# Designing a nanobody against a MIP18 family-like domain-containing protein

Target, possibly one domain of the full protein: MVTVDEVTRELEKVVDPEIGLPITEMHLVDEIDIKEDGILFIRYHLTAPFCPPIFAEDIGMNIRQLTSKLDGVKKVTVILHGHALANEINQRVNPDYTPPPSP

Starting nanobody, numbered sequentially along its chain: DVQLQASGGGSVQAGGSLRLSCVASQNILDMTFIGWYRQVPGSQRERVALILNHGIDYAGSVEGRFTISRDNAKNSIYLQMNNLKPEDSAVYYCRAYYNRGYWGQGTQVTVSS

In silico complex, binder last:
Amino acid sequence: MVTVDEVTRELEKVVDPEIGLPITEMHLVDEIDIKEDGILFIRYHLTAPFCPPIFAEDIGMNIRQLTSKLDGVKKVTVILHGHALANEINQRVNPDYTPPPSP
Amino acid sequence: DVQLQASGGGSVQAGGSLRLSCVASQNILDMTFIGWYRQVPGSQRERVALILNHGIDYAGSVEGRFTISRDNAKNSIYLQMNNLKPEDSAVYYCRAYYNRGYWGQGTQVTVSS
């Protein structure tokens, strides 16, 4: 079973290009949830709600790609929150993402 | 360690063009990002253009005028700078992130009116 330490080690390779520091050092990772069947959920935020969307997407893609390579991981869902375009970015980062229903 | 060697700076008239080059000592496909920053004396370095794993970013002030590109066989990136303005005058630095951030030596760009 993959551990939080193994996941965190991969996340240390993910850098916010605007700041130039690992997202773990910047405390941008809010949740790492590891299920028994190898399903991984990771939630993150950025320093501002209007950070360039291309950086937000790049970070999310890097998180998913690096953690998906860990032994015992079958699926990774990476959720950005607090960003103005979070739903759009989450759709691009996660192939099966379904945004919350509109009113 | 990553070594970055920038070149191609010079003086041009407003409206002119320059092309900057940066050669890296490591495979540029292994870098989290690589690109160009610039600095005017008395100011902080500002981002100009970055190649990311999943896209290319330009500062708003240069979008449409500057184009970043790469040649993986030569381990190089380039900045094509068109329609240069006096405000573009700065020292241009190549930067890459591999296991940490690395800076190249600057190359001076001077645009006269």

All structures and outcomes here are a model's predictions, plausible but untested by experiment.

## Step 1: F33Y

Q: The binder's F33, in CDR1, rests against target P17. What's the likely effect of F33Y?

A: Likely a large loss in binding. The model cannot place the variant with confidence, so there are no contacts to explain why an added hydroxyl costs so much. The starting design remains the running best.

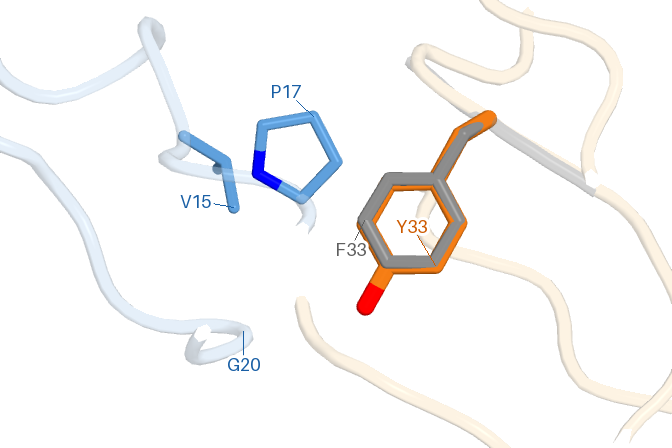
F33Y laid onto the earlier design's pose near target V15, P17 and G20, with the old side chain gray, the new one orange and target residues blue. These views use one predicted model apiece and draw its polar contacts as dashes; the text follows the consensus of the predictions, so the two can differ.

## Step 2: D57W

Q: In CDR2, the binder's D57 lies against target I54 and F55. Does D57W weaken or strengthen the predicted association?

A: It strengthens it greatly in the model. W57 keeps those partners and also reaches target P52. A broad aromatic ring probably suits this nonpolar patch much better than a carboxylate, which prefers water. D57W joins the running best.

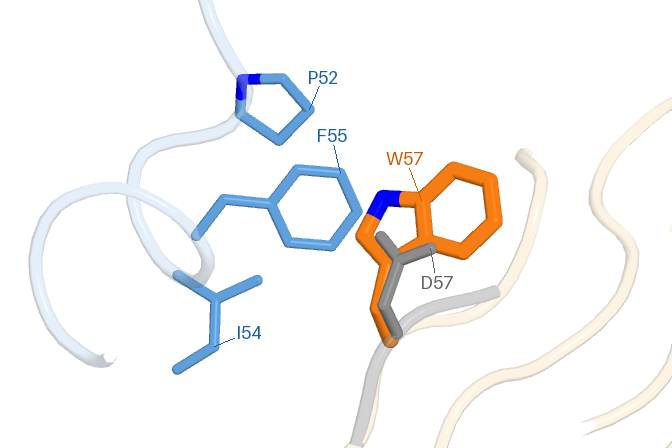
D57W with target P52, I54 and F55.

## Step 3: G101L

Q: The binder's G101, in CDR3, has no lasting contact with the target. Relative to the running best, would G101L be expected to raise or lower binding?

A: Raise it, most likely. L101 settles against target G20, while binder H54 gains a hydrogen bond to target D58 and contact with N62. Having no side chain, the target's glycine leaves backbone exposed that leucine can plausibly cover. G101L is carried forward.

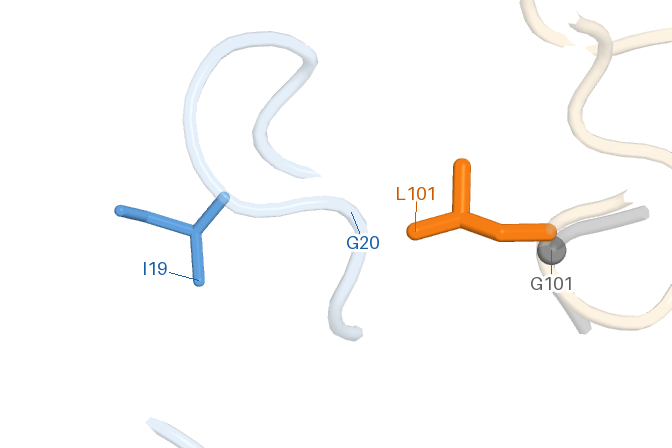
G101L with target I19 and G20.

## Step 4: F33Y

Q: The binder now carries W57 and L101, and its F33 still sits on target P17. How is the F33Y variant predicted to bind compared with this running best?

A: More tightly, according to the model. Y33 lies against target V15, P17 and D58, and hydrogen-bonds to D58, N62 and the V15 backbone. Binder R95 gains hydrogen bonds to the backbone of target P17 and E18, while binder T32 leaves V15 and H54 gives up its gains from step 3.

Tyrosine seems to fit because it offers a ring to the nonpolar residues and a hydroxyl to the polar ones. The same change fared badly in step 1, so its value depends on context. Perhaps W57, L101 or both steady a pose that can use the hydroxyl. F33Y is kept.

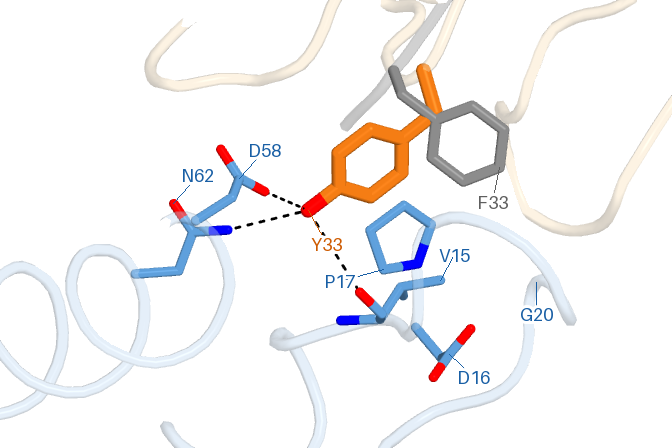
F33Y with target V15, D16, P17, G20, D58 and N62.

## Step 5: Y97H

Q: The binder's Y97, in CDR3, covers target V15 and G20. Would Y97H hurt how this binder sticks to the target?

A: No, likely no real effect. H97 touches the same residues and adds a hydrogen bond to the G20 backbone. Either flat ring appears to serve, and the new bond may only replace one with water. The running best retains Y97.

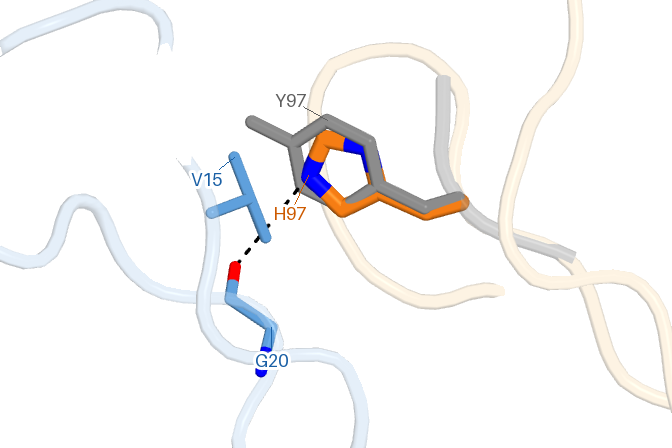
Y97H with target V15 and G20.

## Step 6: H54L

Q: In CDR2, the binder's H54 contacts target D58 and M61, hydrogen-bonds to N62, and makes a backbone hydrogen bond to D58. What's the likely effect of H54L?

A: Likely a large loss in binding. L54 preserves the backbone bond and touches target E57, D58 and M61, but cannot hydrogen-bond to N62. Binder L52 also loses target D58, though binder R47 meets target E18. This largely polar stretch of helix probably needs a polar partner, and H54 stays.

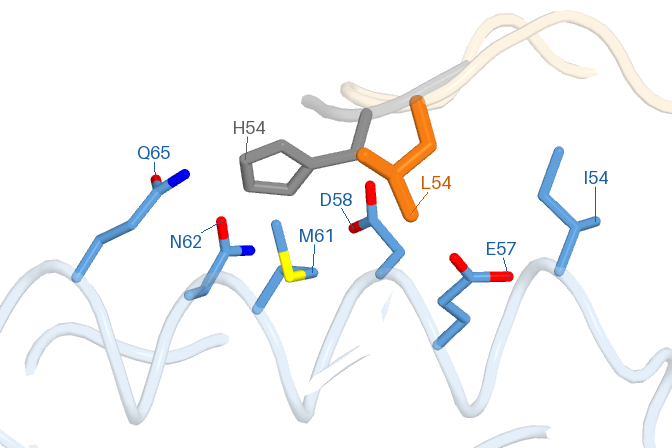
H54L with target I54, E57, D58, M61, N62 and Q65.

## Step 7: L50S

Q: The binder's L50, in CDR2, nestles against target P17 and F55. Does L50S weaken or strengthen the modelled association?

A: It is predicted to weaken it sharply, and no reliable pose emerges. Small, polar serine presumably cannot fill the nonpolar space that leucine occupies. The change is dropped.

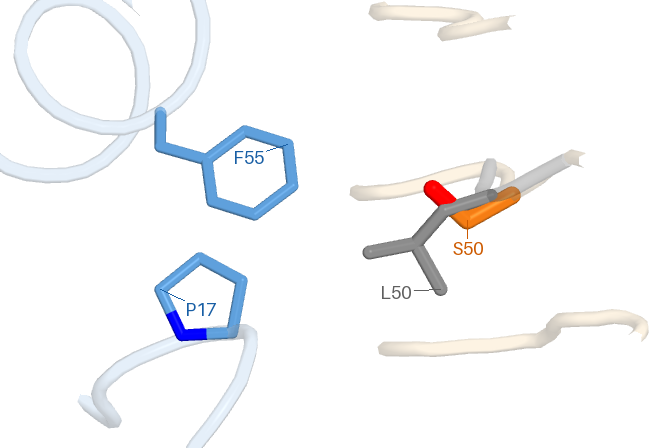
L50S laid onto the earlier design's pose, with target P17 and F55.

## Step 8: L101E

Q: In CDR3, the binder's L101 leans on target G20. Would L101E be expected to raise or lower binding relative to the running best?

A: Lower it a great deal, most likely. E101 finds no stable partner. Binder Y33 stops packing against target D58, and binder R95 loses its bond to the target's E18 backbone. Like glycine before it, glutamate leaves G20 uncovered, and its charge may be unwelcome near the acidic E18. L101 stays.

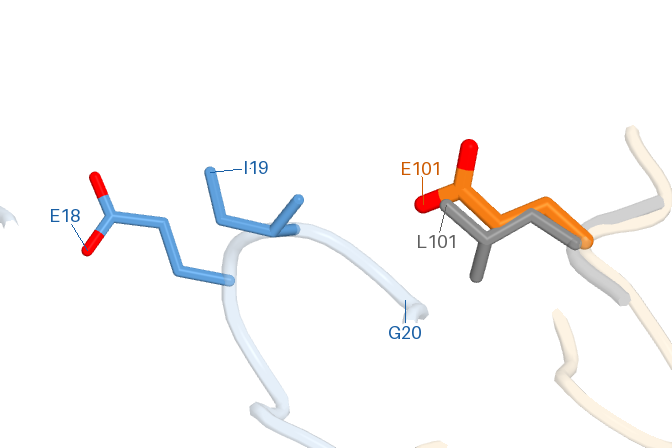
L101E with target E18, I19 and G20.

## Step 9: R95K

Q: The binder's R95, in CDR3, hydrogen-bonds to the backbone of target P17 and E18. How does the R95K variant compare with the running best in predicted binding?

A: It is expected to bind more weakly. K95 holds only the P17 backbone, although binder R47 gains contact with target E18. Since the charge is preserved, shape probably matters: arginine's wide guanidinium can span neighbouring carbonyls more easily than lysine's amine. R95 is retained.

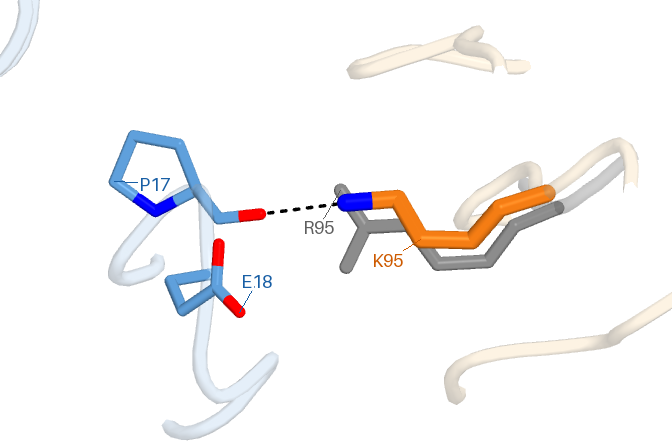
R95K with target P17 and E18.

## Step 10: Y33R

Q: In CDR1, the binder's Y33 sits against target V15, P17 and D58 and hydrogen-bonds to D58, N62 and the V15 backbone. Would Y33R hurt binding?

A: Yes, it's predicted to hurt badly, leaving the model unsure where the binder sits. Arginine could in principle pair with D58, but its flexible, charged side chain is probably a poor substitute for a ring on V15 and P17. Y33 stays.

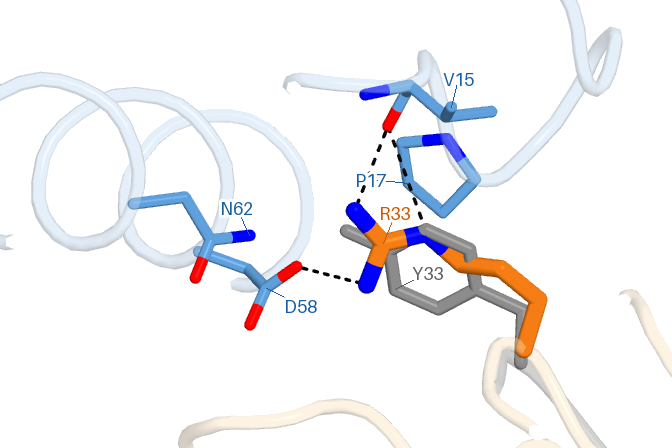
Y33R with target V15, P17, D58 and N62.

## Step 11: G55R

Q: The binder's G55, in CDR2, only grazes target I54. What's the likely effect of G55R?

A: Likely a large loss in binding. R55 contacts target I54 and forms a salt bridge with target E57, but also comes near the target's positively charged R92. Binder Y33 no longer packs against target D58, and binder R95 releases the target's E18 backbone. Repulsion, or the loss of a loop shape that glycine permits, may outweigh the salt bridge. G55 is kept.

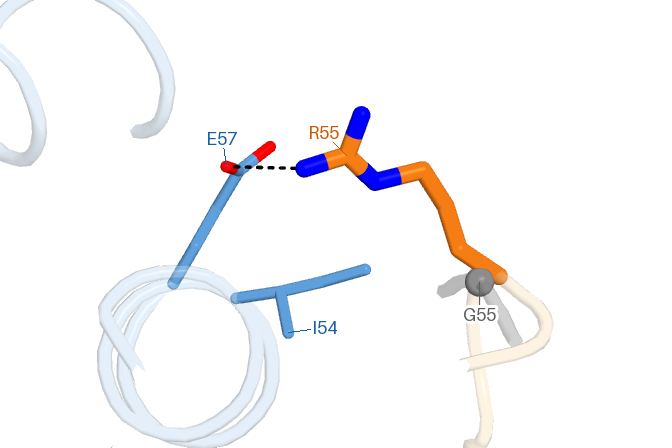
G55R with target I54 and E57.

## Step 12: R95S

Q: From CDR3, the binder's R95 reaches the backbone of target P17 and E18. Does R95S weaken or strengthen the predicted association?

A: It weakens it greatly in the model. S95 has no persistent target contact, and binder L101 slips off target G20. Serine is presumably too short to reach the loop, which fits the milder loss with lysine. The running best is unchanged.

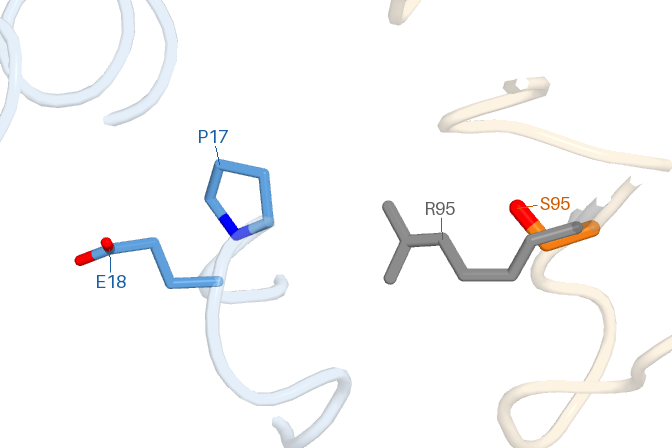
R95S with target P17 and E18.

## Step 13: L50K

Q: The binder's L50 sits in CDR2 against target P17 and F55. Relative to the running best, would L50K be expected to raise or lower binding?

A: Lower it steeply, most likely. K50 still touches F55 and forms a salt bridge with target E18, but loses P17. Taken with the serine result, this suggests the site needs nonpolar bulk, which a charge pair does not replace. L50 remains.

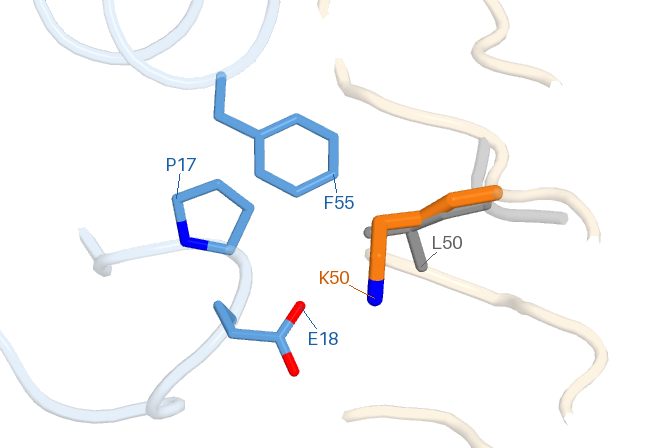
L50K with target P17, E18 and F55.

## Step 14: Y33T

Q: The binder's Y33, in CDR1, links target V15 and P17 with D58 and N62. How is the Y33T variant predicted to bind compared with the running best?

A: Far more weakly, the model suggests. T33 touches only P17, while binder R47 picks up target E18. Threonine has a hydroxyl too, but apparently holds it too close to the backbone to reach tyrosine's partners. The change is discarded.

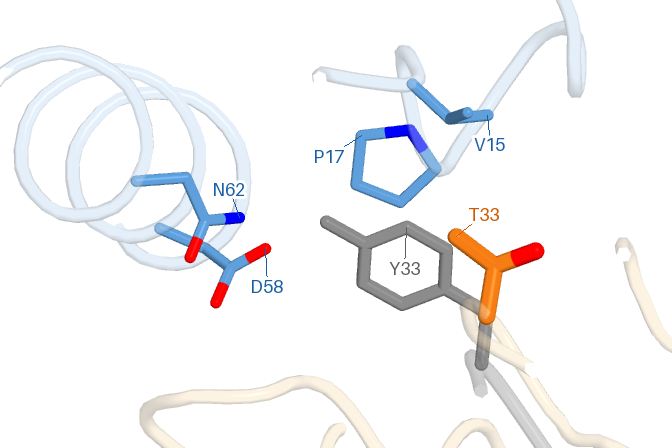
Y33T with target V15, P17, D58 and N62.

## Step 15: Y33E

Q: The hydrogen-bond partners of the binder's Y33 in CDR1 are target D58, N62 and the V15 backbone, and its ring covers V15 and P17. Would Y33E hurt binding?

A: Yes, it's predicted to hurt considerably. E33 still touches V15 and P17, but loses the hydrogen bonds and places a negative charge beside D58. That likely repulsion comes with only a small offset, a new bond from binder H54 to target Q65. Y33 is retained.

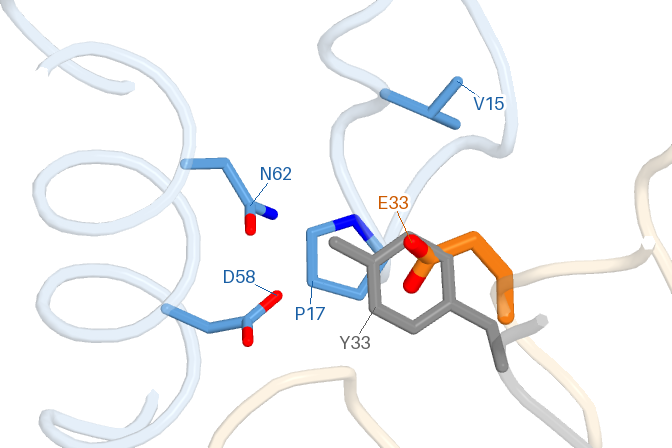
Y33E with target V15, P17, D58 and N62.

## Step 16: L52K

Q: The binder's L52, in CDR2, is surrounded by target P17, I54, F55 and D58. What's the likely effect of L52K?

A: Likely a large loss in binding, with no dependable pose. Even with D58 nearby, burying a charge among mostly nonpolar residues is probably too costly. L52 stays.

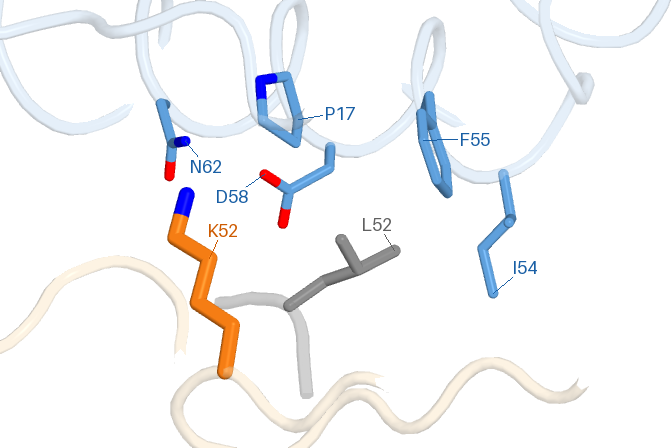
L52K laid onto the earlier design's pose, with target P17, I54, F55, D58 and N62.

## Step 17: L52G

Q: The same CDR2 leucine, binder L52, fills the space between target P17, I54, F55 and D58. Does L52G weaken or strengthen the modelled association?

A: It is expected to weaken it severely, and the binder's placement is uncertain. Glycine adds no charge, so this result and the lysine one together suggest that the nonpolar side chain itself is needed. The change is not kept.

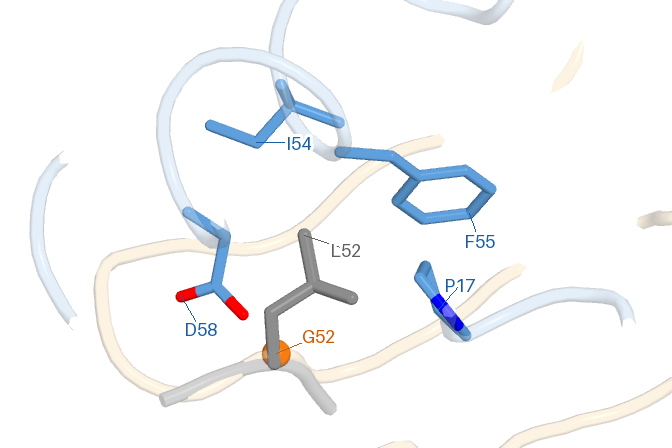
L52G with target P17, I54, F55 and D58.

## Step 18: Y97R

Q: In CDR3, the binder's Y97 lies across target V15 and G20. Relative to the running best, would Y97R be expected to raise or lower binding?

A: Lower it, most likely. R97 keeps V15 and hydrogen-bonds to the G20 backbone, but no longer packs against G20. Binder Y33 also loses its bond to the target's V15 backbone. Histidine bonded to G20 while still covering it, so a ring's coverage seems to matter more than that bond. Y97 stays.

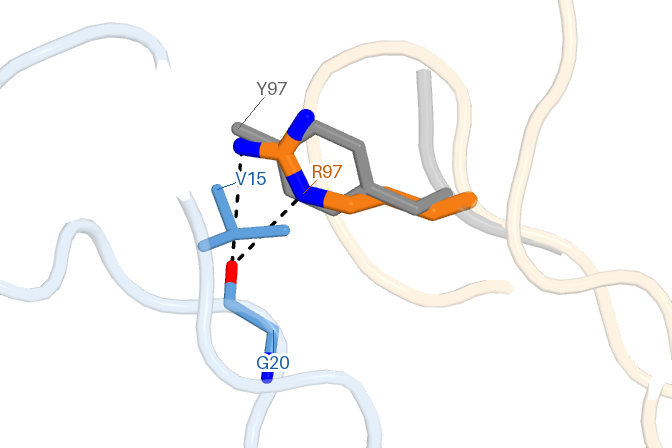
Y97R with target V15 and G20.

## The final design

The best design overall carries D57W, G101L and F33Y. It is predicted to bind far better than the starting nanobody, with a confidently modelled interface.

Final sequence: DVQLQASGGGSVQAGGSLRLSCVASQNILDMTYIGWYRQVPGSQRERVALILNHGIWYAGSVEGRFTISRDNAKNSIYLQMNNLKPEDSAVYYCRAYYNRLYWGQGTQVTVSS

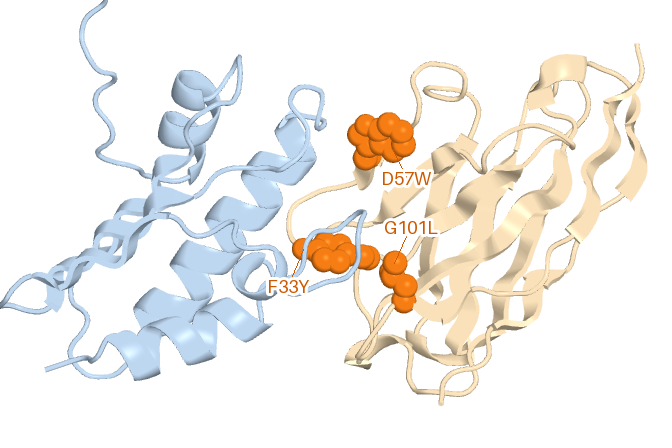
The final complex, with the target pale blue, the binder pale orange and the side chains that differ from the start as orange spheres.

## What this target wants from a binder

The predictions favor nonpolar coverage of target P17, P52, I54 and F55, supplied by the binder's L50, L52 and W57. Along the target's V15 to G20 loop, they favor leucine at binder position 101, a ring such as tyrosine or histidine at 97, and arginine at 95 to hold the backbone.

Target D58 and N62 appear to want neutral hydrogen-bonding partners: binder N53, H54 and Y33, though tyrosine helps only in the design already carrying W57 and L101. In the framework, binder Y37 hydrogen-bonds to target E18, and R47 forms a salt bridge with E18 and touches F55, but neither was varied.

The predictions argue against shrinking binder positions 33, 50, 52 or 95, placing the tested charges at 33, 50, 52, 55, 97 or 101, and making 54 nonpolar. They favor keeping the existing packing and hydrogen bonds over trading them for a new salt bridge.